The binder covers a largely helical surface of an anti-sigma factor antagonist from Bacteroidota, where leucines and other nonpolar side chains lie alongside a few polar and charged ones.

Target sequence: MQIEQLPNGEKEHLRLSLRGELDALTAPKLYEEISRLVQERPGLQKITLHCRDLVYLSSAGAGILLMCMDNFAPKGITLELAEVQPEVYNILDLLGLTKLMSVSHA

Starting binder sequence: DINRDEILSLAEQIIKILQEIIKIIRAAKNYDEEMEEAVQALLIPVMYLQGMLLGYSDKVPDDKKKETIELLEELAKAVKEIKKENQ

Here is the predicted structure of the unmutated complex.
Amino acid sequence: MQIEQLPNGEKEHLRLSLRGELDALTAPKLYEEISRLVQERPGLQKITLHCRDLVYLSSAGAGILLMCMDNFAPKGITLELAEVQPEVYNILDLLGLTKLMSVSHA
Amino acid sequence: DINRDEILSLAEQIIKILQEIIKIIRAAKNYDEEMEEAVQALLIPVMYLQGMLLGYSDKVPDDKKKETIELLEELAKAVKEIKKENQ
């Protein structure tokens, strides 16, 4: 799994590109990297995960997203998923996460 | 007796079963949204447990961690009993 920070003009908004698979093997790395970036950016208000190249999501991967949401809310940081492929969207929808977080289609 | 990897594996199995139940509910002639939401509500604590065990286990309050692990161990025990009865 590859995680890449995307350039943007807003300091309050972190944009990350996710590529590959988010599962039990890759989820710890995602959590570690996002946590590091959050710590480096006082005043951060929003994180967008761009999922155009994310081709697989397991329940363990979804669990890390839930943990991110739970940890970031007290800091005033919202988490959203953008450009989600149909197969990954279906998984999020079945798990009930589309009702808990902002998820947009590819 | 149940170690971390066994808990994670069982959590995945439970989630797969609950997902199949949701698919059945959605395909039913008389779709029941409240039943789907009730089943999805069972998924949340199990997925959160997966997240804690994979990325955050040492930073979660001990009482919350114990409470969640105890719940999953009870679910694991129930699944093992169901498997035994269906063999």

The binder meets this surface with its first two helices. All complexes described here are modeled, and the binding outcomes are predictions drawn from them, not measurements. Each variant is made from, and compared with, the best design so far.

The first variant changes L to Y at position 43, in helix 2, and predicted affinity falls sharply. The leucine rests against target L95, whereas the tyrosine variant cannot be placed reliably on the target. A larger ring with a polar tip may not fit here.

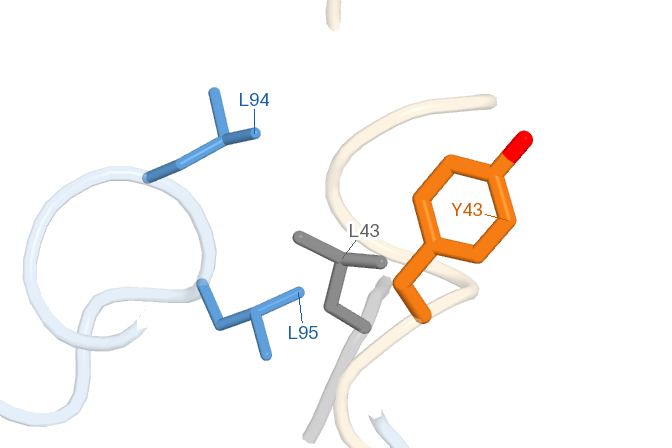
L to Y at position 43 near target L94 and L95, with the old side chain gray, the new one orange and target residues blue. Throughout, dashed lines are the polar contacts of just the one model drawn; the text goes by what most predictions agree on, which may be fewer bonds.

Combining M to R at position 47 with Y to F at position 56 is predicted to be very damaging. Binder M47 originally lies against target L66, L95 and L97, and binder Y56 against target Y31 and M67. The variant yields no dependable complex. Burying a charge among leucines is a plausible cause, but the mutations are not tested separately.

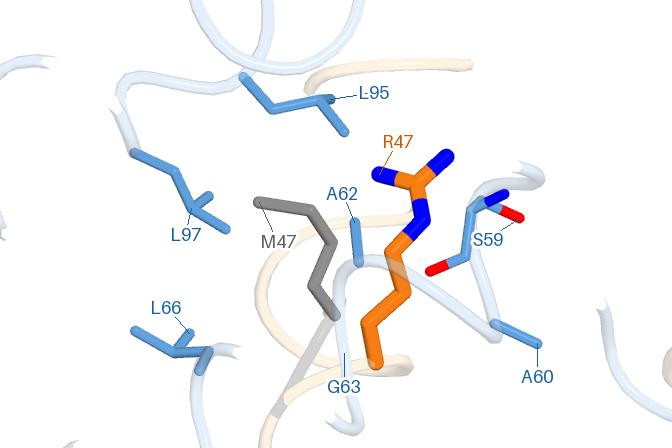
M to R at position 47, with target residues including L66, L95 and L97.

With M to W at position 47, the design is predicted to bind far worse, and its placement is again uncertain. Flexible methionine can adapt to target L66, L95 and L97 in a way that a bulky, rigid indole probably cannot.

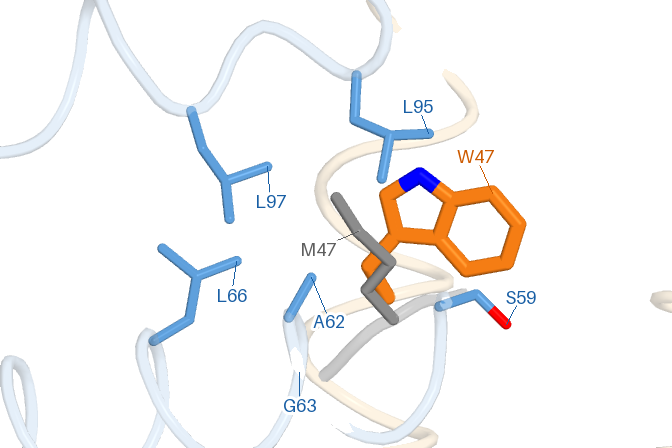
M to W at position 47 beside target G63, L66, L95 and L97.

Pairing R to N at position 26 with L to Y at position 43 is expected to reduce affinity greatly. Asparagine cannot keep the salt bridge from binder R26 to target D93, and no trustworthy binding mode emerges. Because Y43 is already very damaging alone, the effect of N26 is unknown.

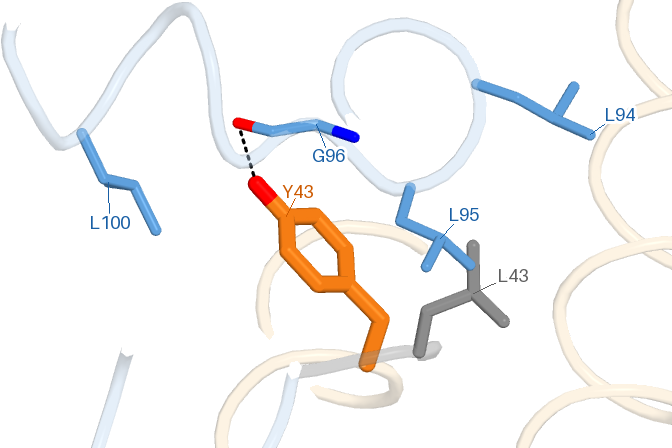
L to Y at position 43 with target L94, L95, G96 and L100.

In helix 1, E to D at position 12 together with I to F at position 15 makes predicted affinity fall steeply. Binder D12 grazes target S59, where E12 had no lasting contact. F15 keeps the isoleucine's contact with S59 and reaches target L95, which binder Q19 no longer touches. The ring may displace its neighbor, though neither mutation can be singled out.

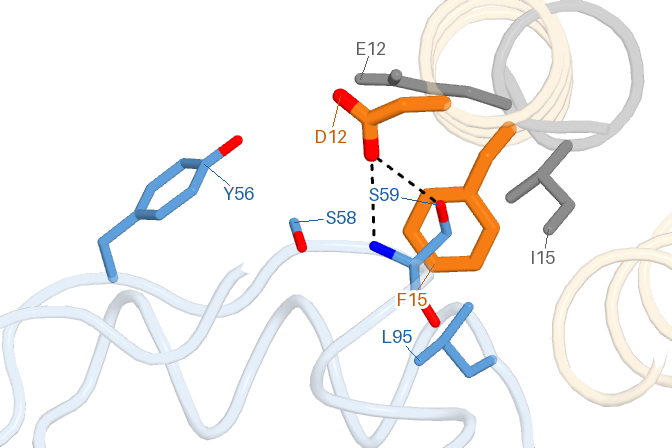
E to D at position 12 and I to F at position 15, near target Y56, S58, S59 and L95.

Changing I to R at position 22 is predicted to be advantageous. The arginine retains the isoleucine's contact with target L94 and adds a hydrogen bond to its backbone. Binder Q40 meanwhile trades hydrogen bonds with target D93, L94 and K99 for one to the G96 backbone. A long aliphatic stem ending in hydrogen-bond donors seems to suit this spot, despite the nearby positive charge of target K99. R22 is carried forward.

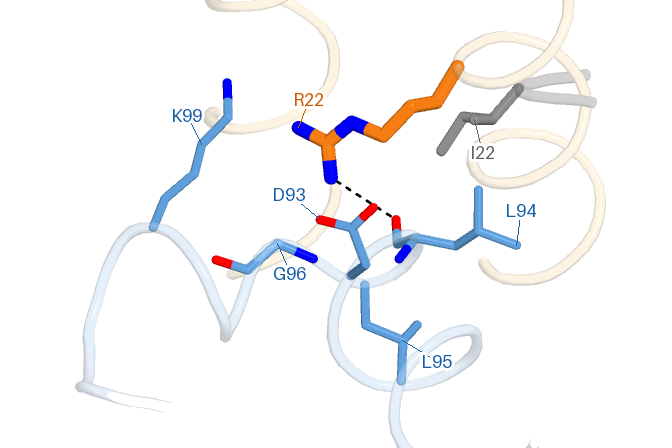
I to R at position 22 beside target D93, L94, G96 and K99.

With Q to E at position 50, predicted affinity probably falls. Both side chains touch target S59 and A60 and hydrogen-bond to S59, and glutamate adds a bond to the A60 backbone. These contacts do not explain a loss, although partly burying a charge may be costly. The mutation is set aside.

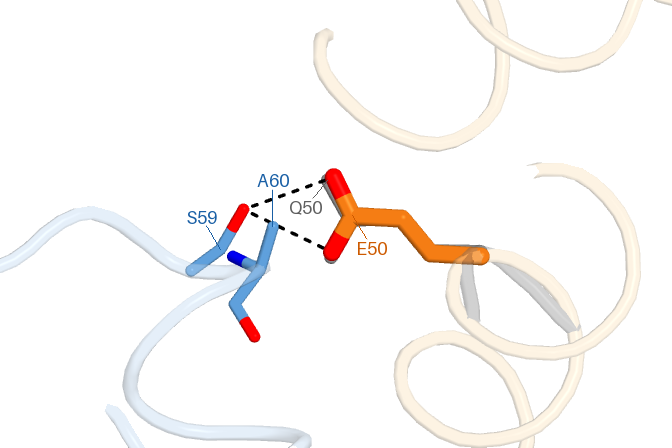
Q to E at position 50 with target S59 and A60.

A variant with R to H at position 26 and Q to S at position 50 is predicted to bind much worse. It has no reliable docked arrangement. The shorter side chains may give up both the salt bridge to target D93 and the contacts with S59 and A60, but their effects cannot be separated.

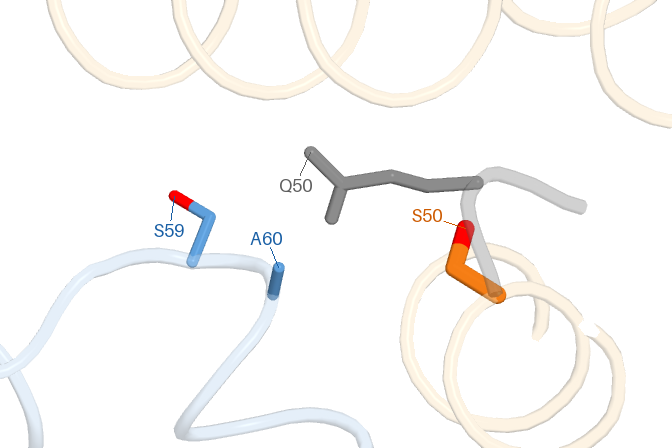
Q to S at position 50 with target S59 and A60.

Shortening E to D at position 37 is expected to reduce affinity. Neither residue contacts the target steadily in this background, and binder M47 gains a contact with target L66, so the contacts leave the result unexplained.

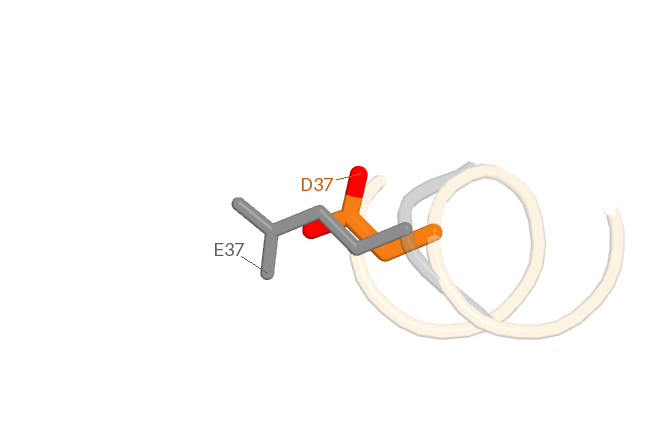
E to D at position 37, with no target residue near enough to draw.

Predicted affinity falls greatly with Y to F at position 48. The tyrosine touches target L66 and hydrogen-bonds to D70. Phenylalanine lies against L66, M67 and D70 but lacks the hydroxyl, suggesting that ring contact cannot replace the bond to the carboxylate.

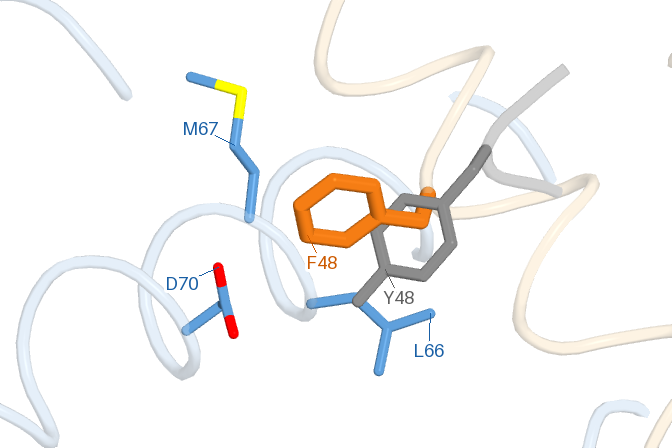
Y to F at position 48 beside target L66, M67 and D70.

In a binder loop, P to E at position 61 is predicted to be highly damaging. Proline touches target D70, while glutamate finds no steady partner. Contacts shift elsewhere too, with binder Q19 losing target L95 and binder K23 losing L94. A looser loop or repulsion from D70 could be responsible.

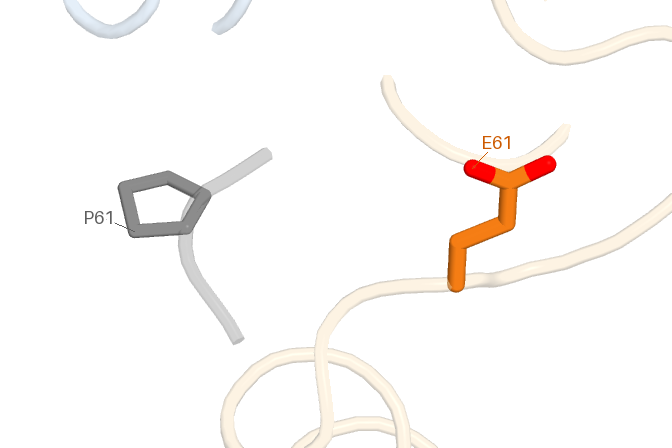
P to E at position 61, with the old binder overlaid on the new pose and no target residue near enough to draw.

When Q to E at position 50 is joined by M to Y at position 52, predicted affinity rises. E50 again adds a bond to the backbone of target A60, while neither residue at position 52 has a steady target contact. Binder M47 exchanges target L97 for L66, binder Y48 bonds to the L66 backbone, and binder K59 reaches target P28. Since E50 alone is probably unfavorable, Y52 appears to help indirectly, alone or in concert with it. Both mutations are kept.

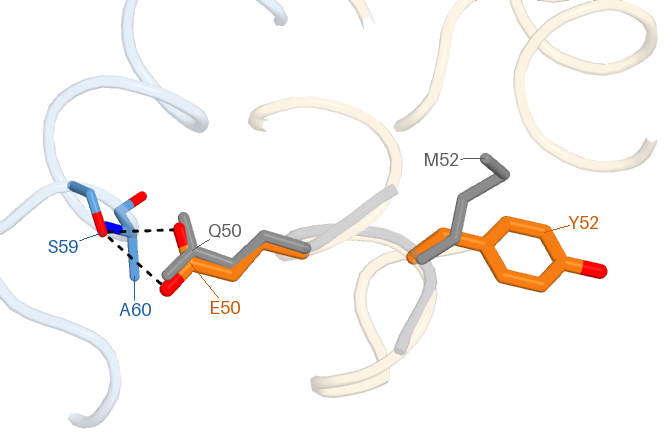
Q to E at position 50 and M to Y at position 52, with target S59 and A60.

The variant carrying R to V at position 22 is predicted to bind worse. Valine still touches target L94 but cannot hydrogen-bond to it through its side chain, and binder Q40 returns from the target G96 backbone to those of D93 and L94. As with the original isoleucine, nonpolar contact alone appears to offer less, so R22 stays.

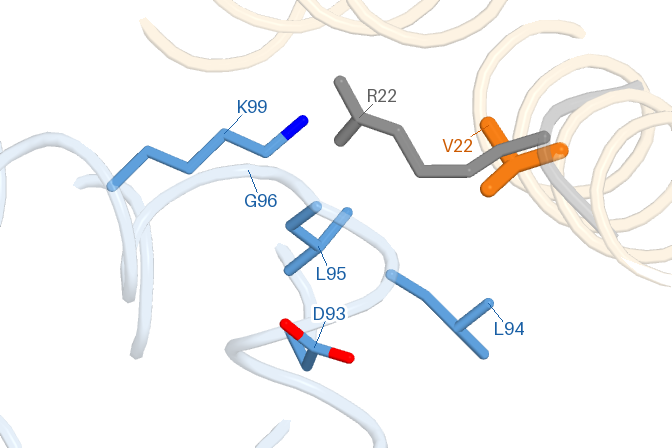
R to V at position 22 beside target D93, L94, G96 and K99.

Made in the present background, E to D at position 37 is predicted to be tolerated, with essentially no change. Again neither residue holds a target contact, so the difference from the earlier result has no evident cause. E37 is retained.

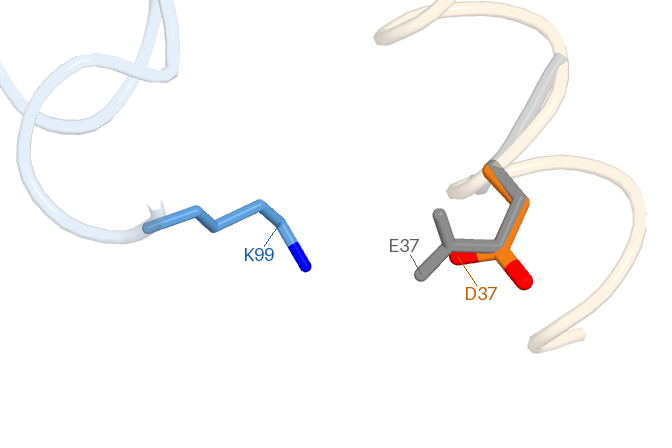
E to D at position 37 with target K99.

Mutating G to V at position 55 is expected to enhance affinity. Glycine makes no steady contact, whereas valine meets target Y31 and M67, plausibly covering nonpolar surface that was left open. Binder M47, Y48 and L54 gain contacts with target L97, D70 and A60, respectively, although hydrogen bonds to the backbones of target L66 and A24 are lost. V55 joins the best design so far.

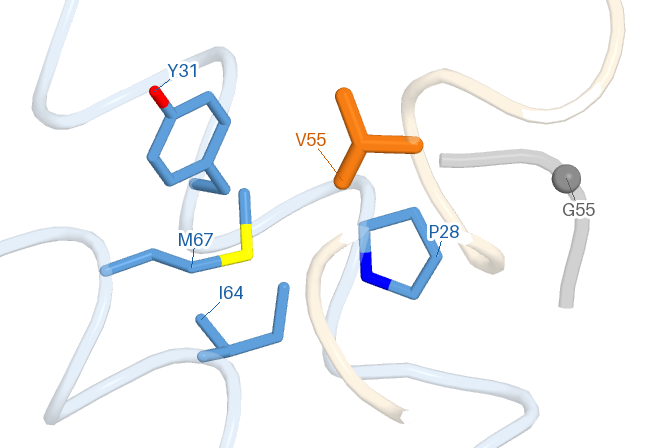
G to V at position 55 near target P28, Y31, I64 and M67, with the old binder overlaid on the new pose.

Introducing I to Y at position 44 with G to H at position 51 makes predicted affinity fall sharply. Y44 keeps the isoleucine's contact with target L100 but loses L66. Where glycine only skims target G63, I64 and M67, histidine presses against them and bonds to the G63 backbone. The salt bridge from binder E36 to target K99 disappears. Either larger residue might keep helix 2 from seating closely.

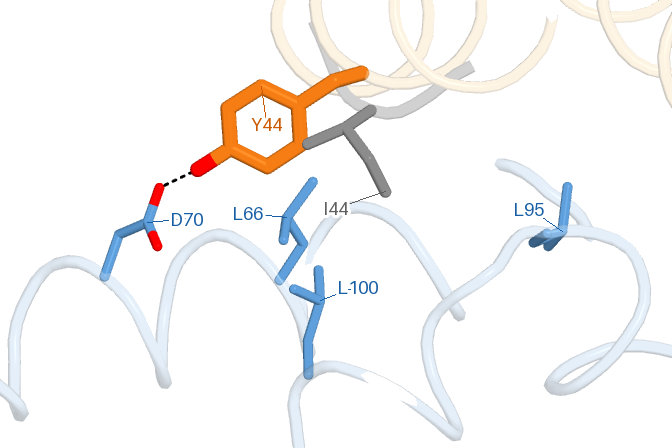
I to Y at position 44 with target L66, D70, L95 and L100.

Trimming M to A at position 47 is predicted to be damaging. Alanine merely brushes target S59, G63 and L66, where methionine nestles against L66, L95 and L97. Binder E36 also loses its salt bridge to target K99, and binder Y56 its hydrogen bond to target Y31. The small side chain probably leaves the leucine patch underfilled.

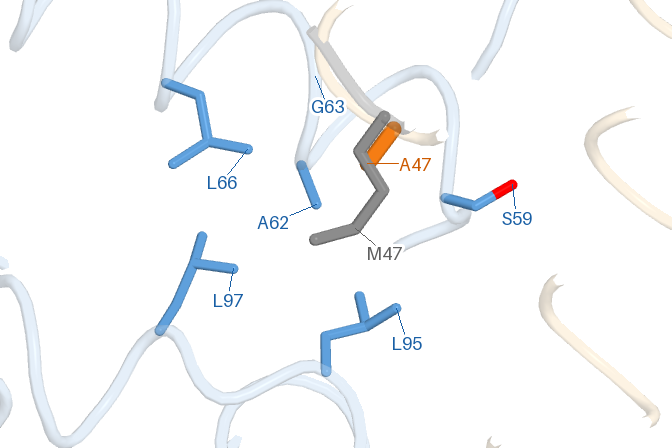
M to A at position 47 near target S59, G63, L66, L95 and L97.

The best design overall carries I to R at position 22, Q to E at position 50, M to Y at position 52 and G to V at position 55. It is predicted to bind far better than the starting design, with a confidently modeled interface.

Final binder sequence: DINRDEILSLAEQIIKILQEIRKIIRAAKNYDEEMEEAVQALLIPVMYLEGYLLVYSDKVPDDKKKETIELLEELAKAVKEIKKENQ

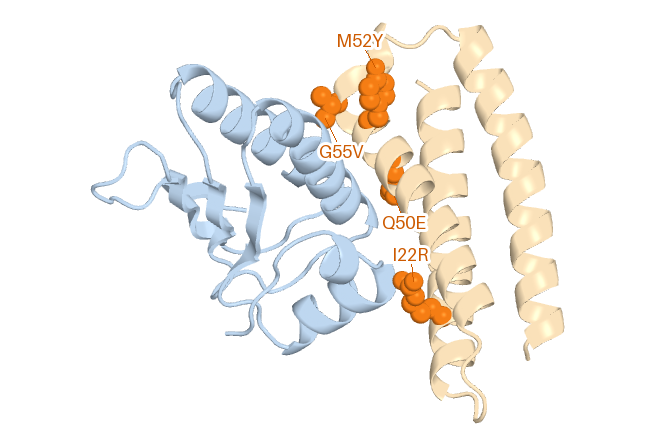
The final complex, with the target pale blue, the binder pale orange and side chains that differ from the start as orange spheres.

The predictions favor a binder whose second helix lays aliphatic side chains on the target's leucines: L43, I44 and a flexible M47, for which neither tryptophan nor alanine substitutes. A small hydrophobic residue, V55, extends this surface to target Y31 and M67. Around that core they favor binder Y48, whose hydroxyl reaches target D70, and binder R22, which both touches target L94 and bonds to its backbone. The best model also holds salt bridges from binder R26 and E36 to target D93 and K99, though neither is tested alone, and binder E50 is favored only alongside Y52. The predictions argue against large rings at positions 43 and 47, removing the hydroxyl at 48, and replacing the loop proline at 61 with an acid. On the weaker evidence of paired mutations, they also disfavor a charge at 47 and added bulk at 15, 44 or 51.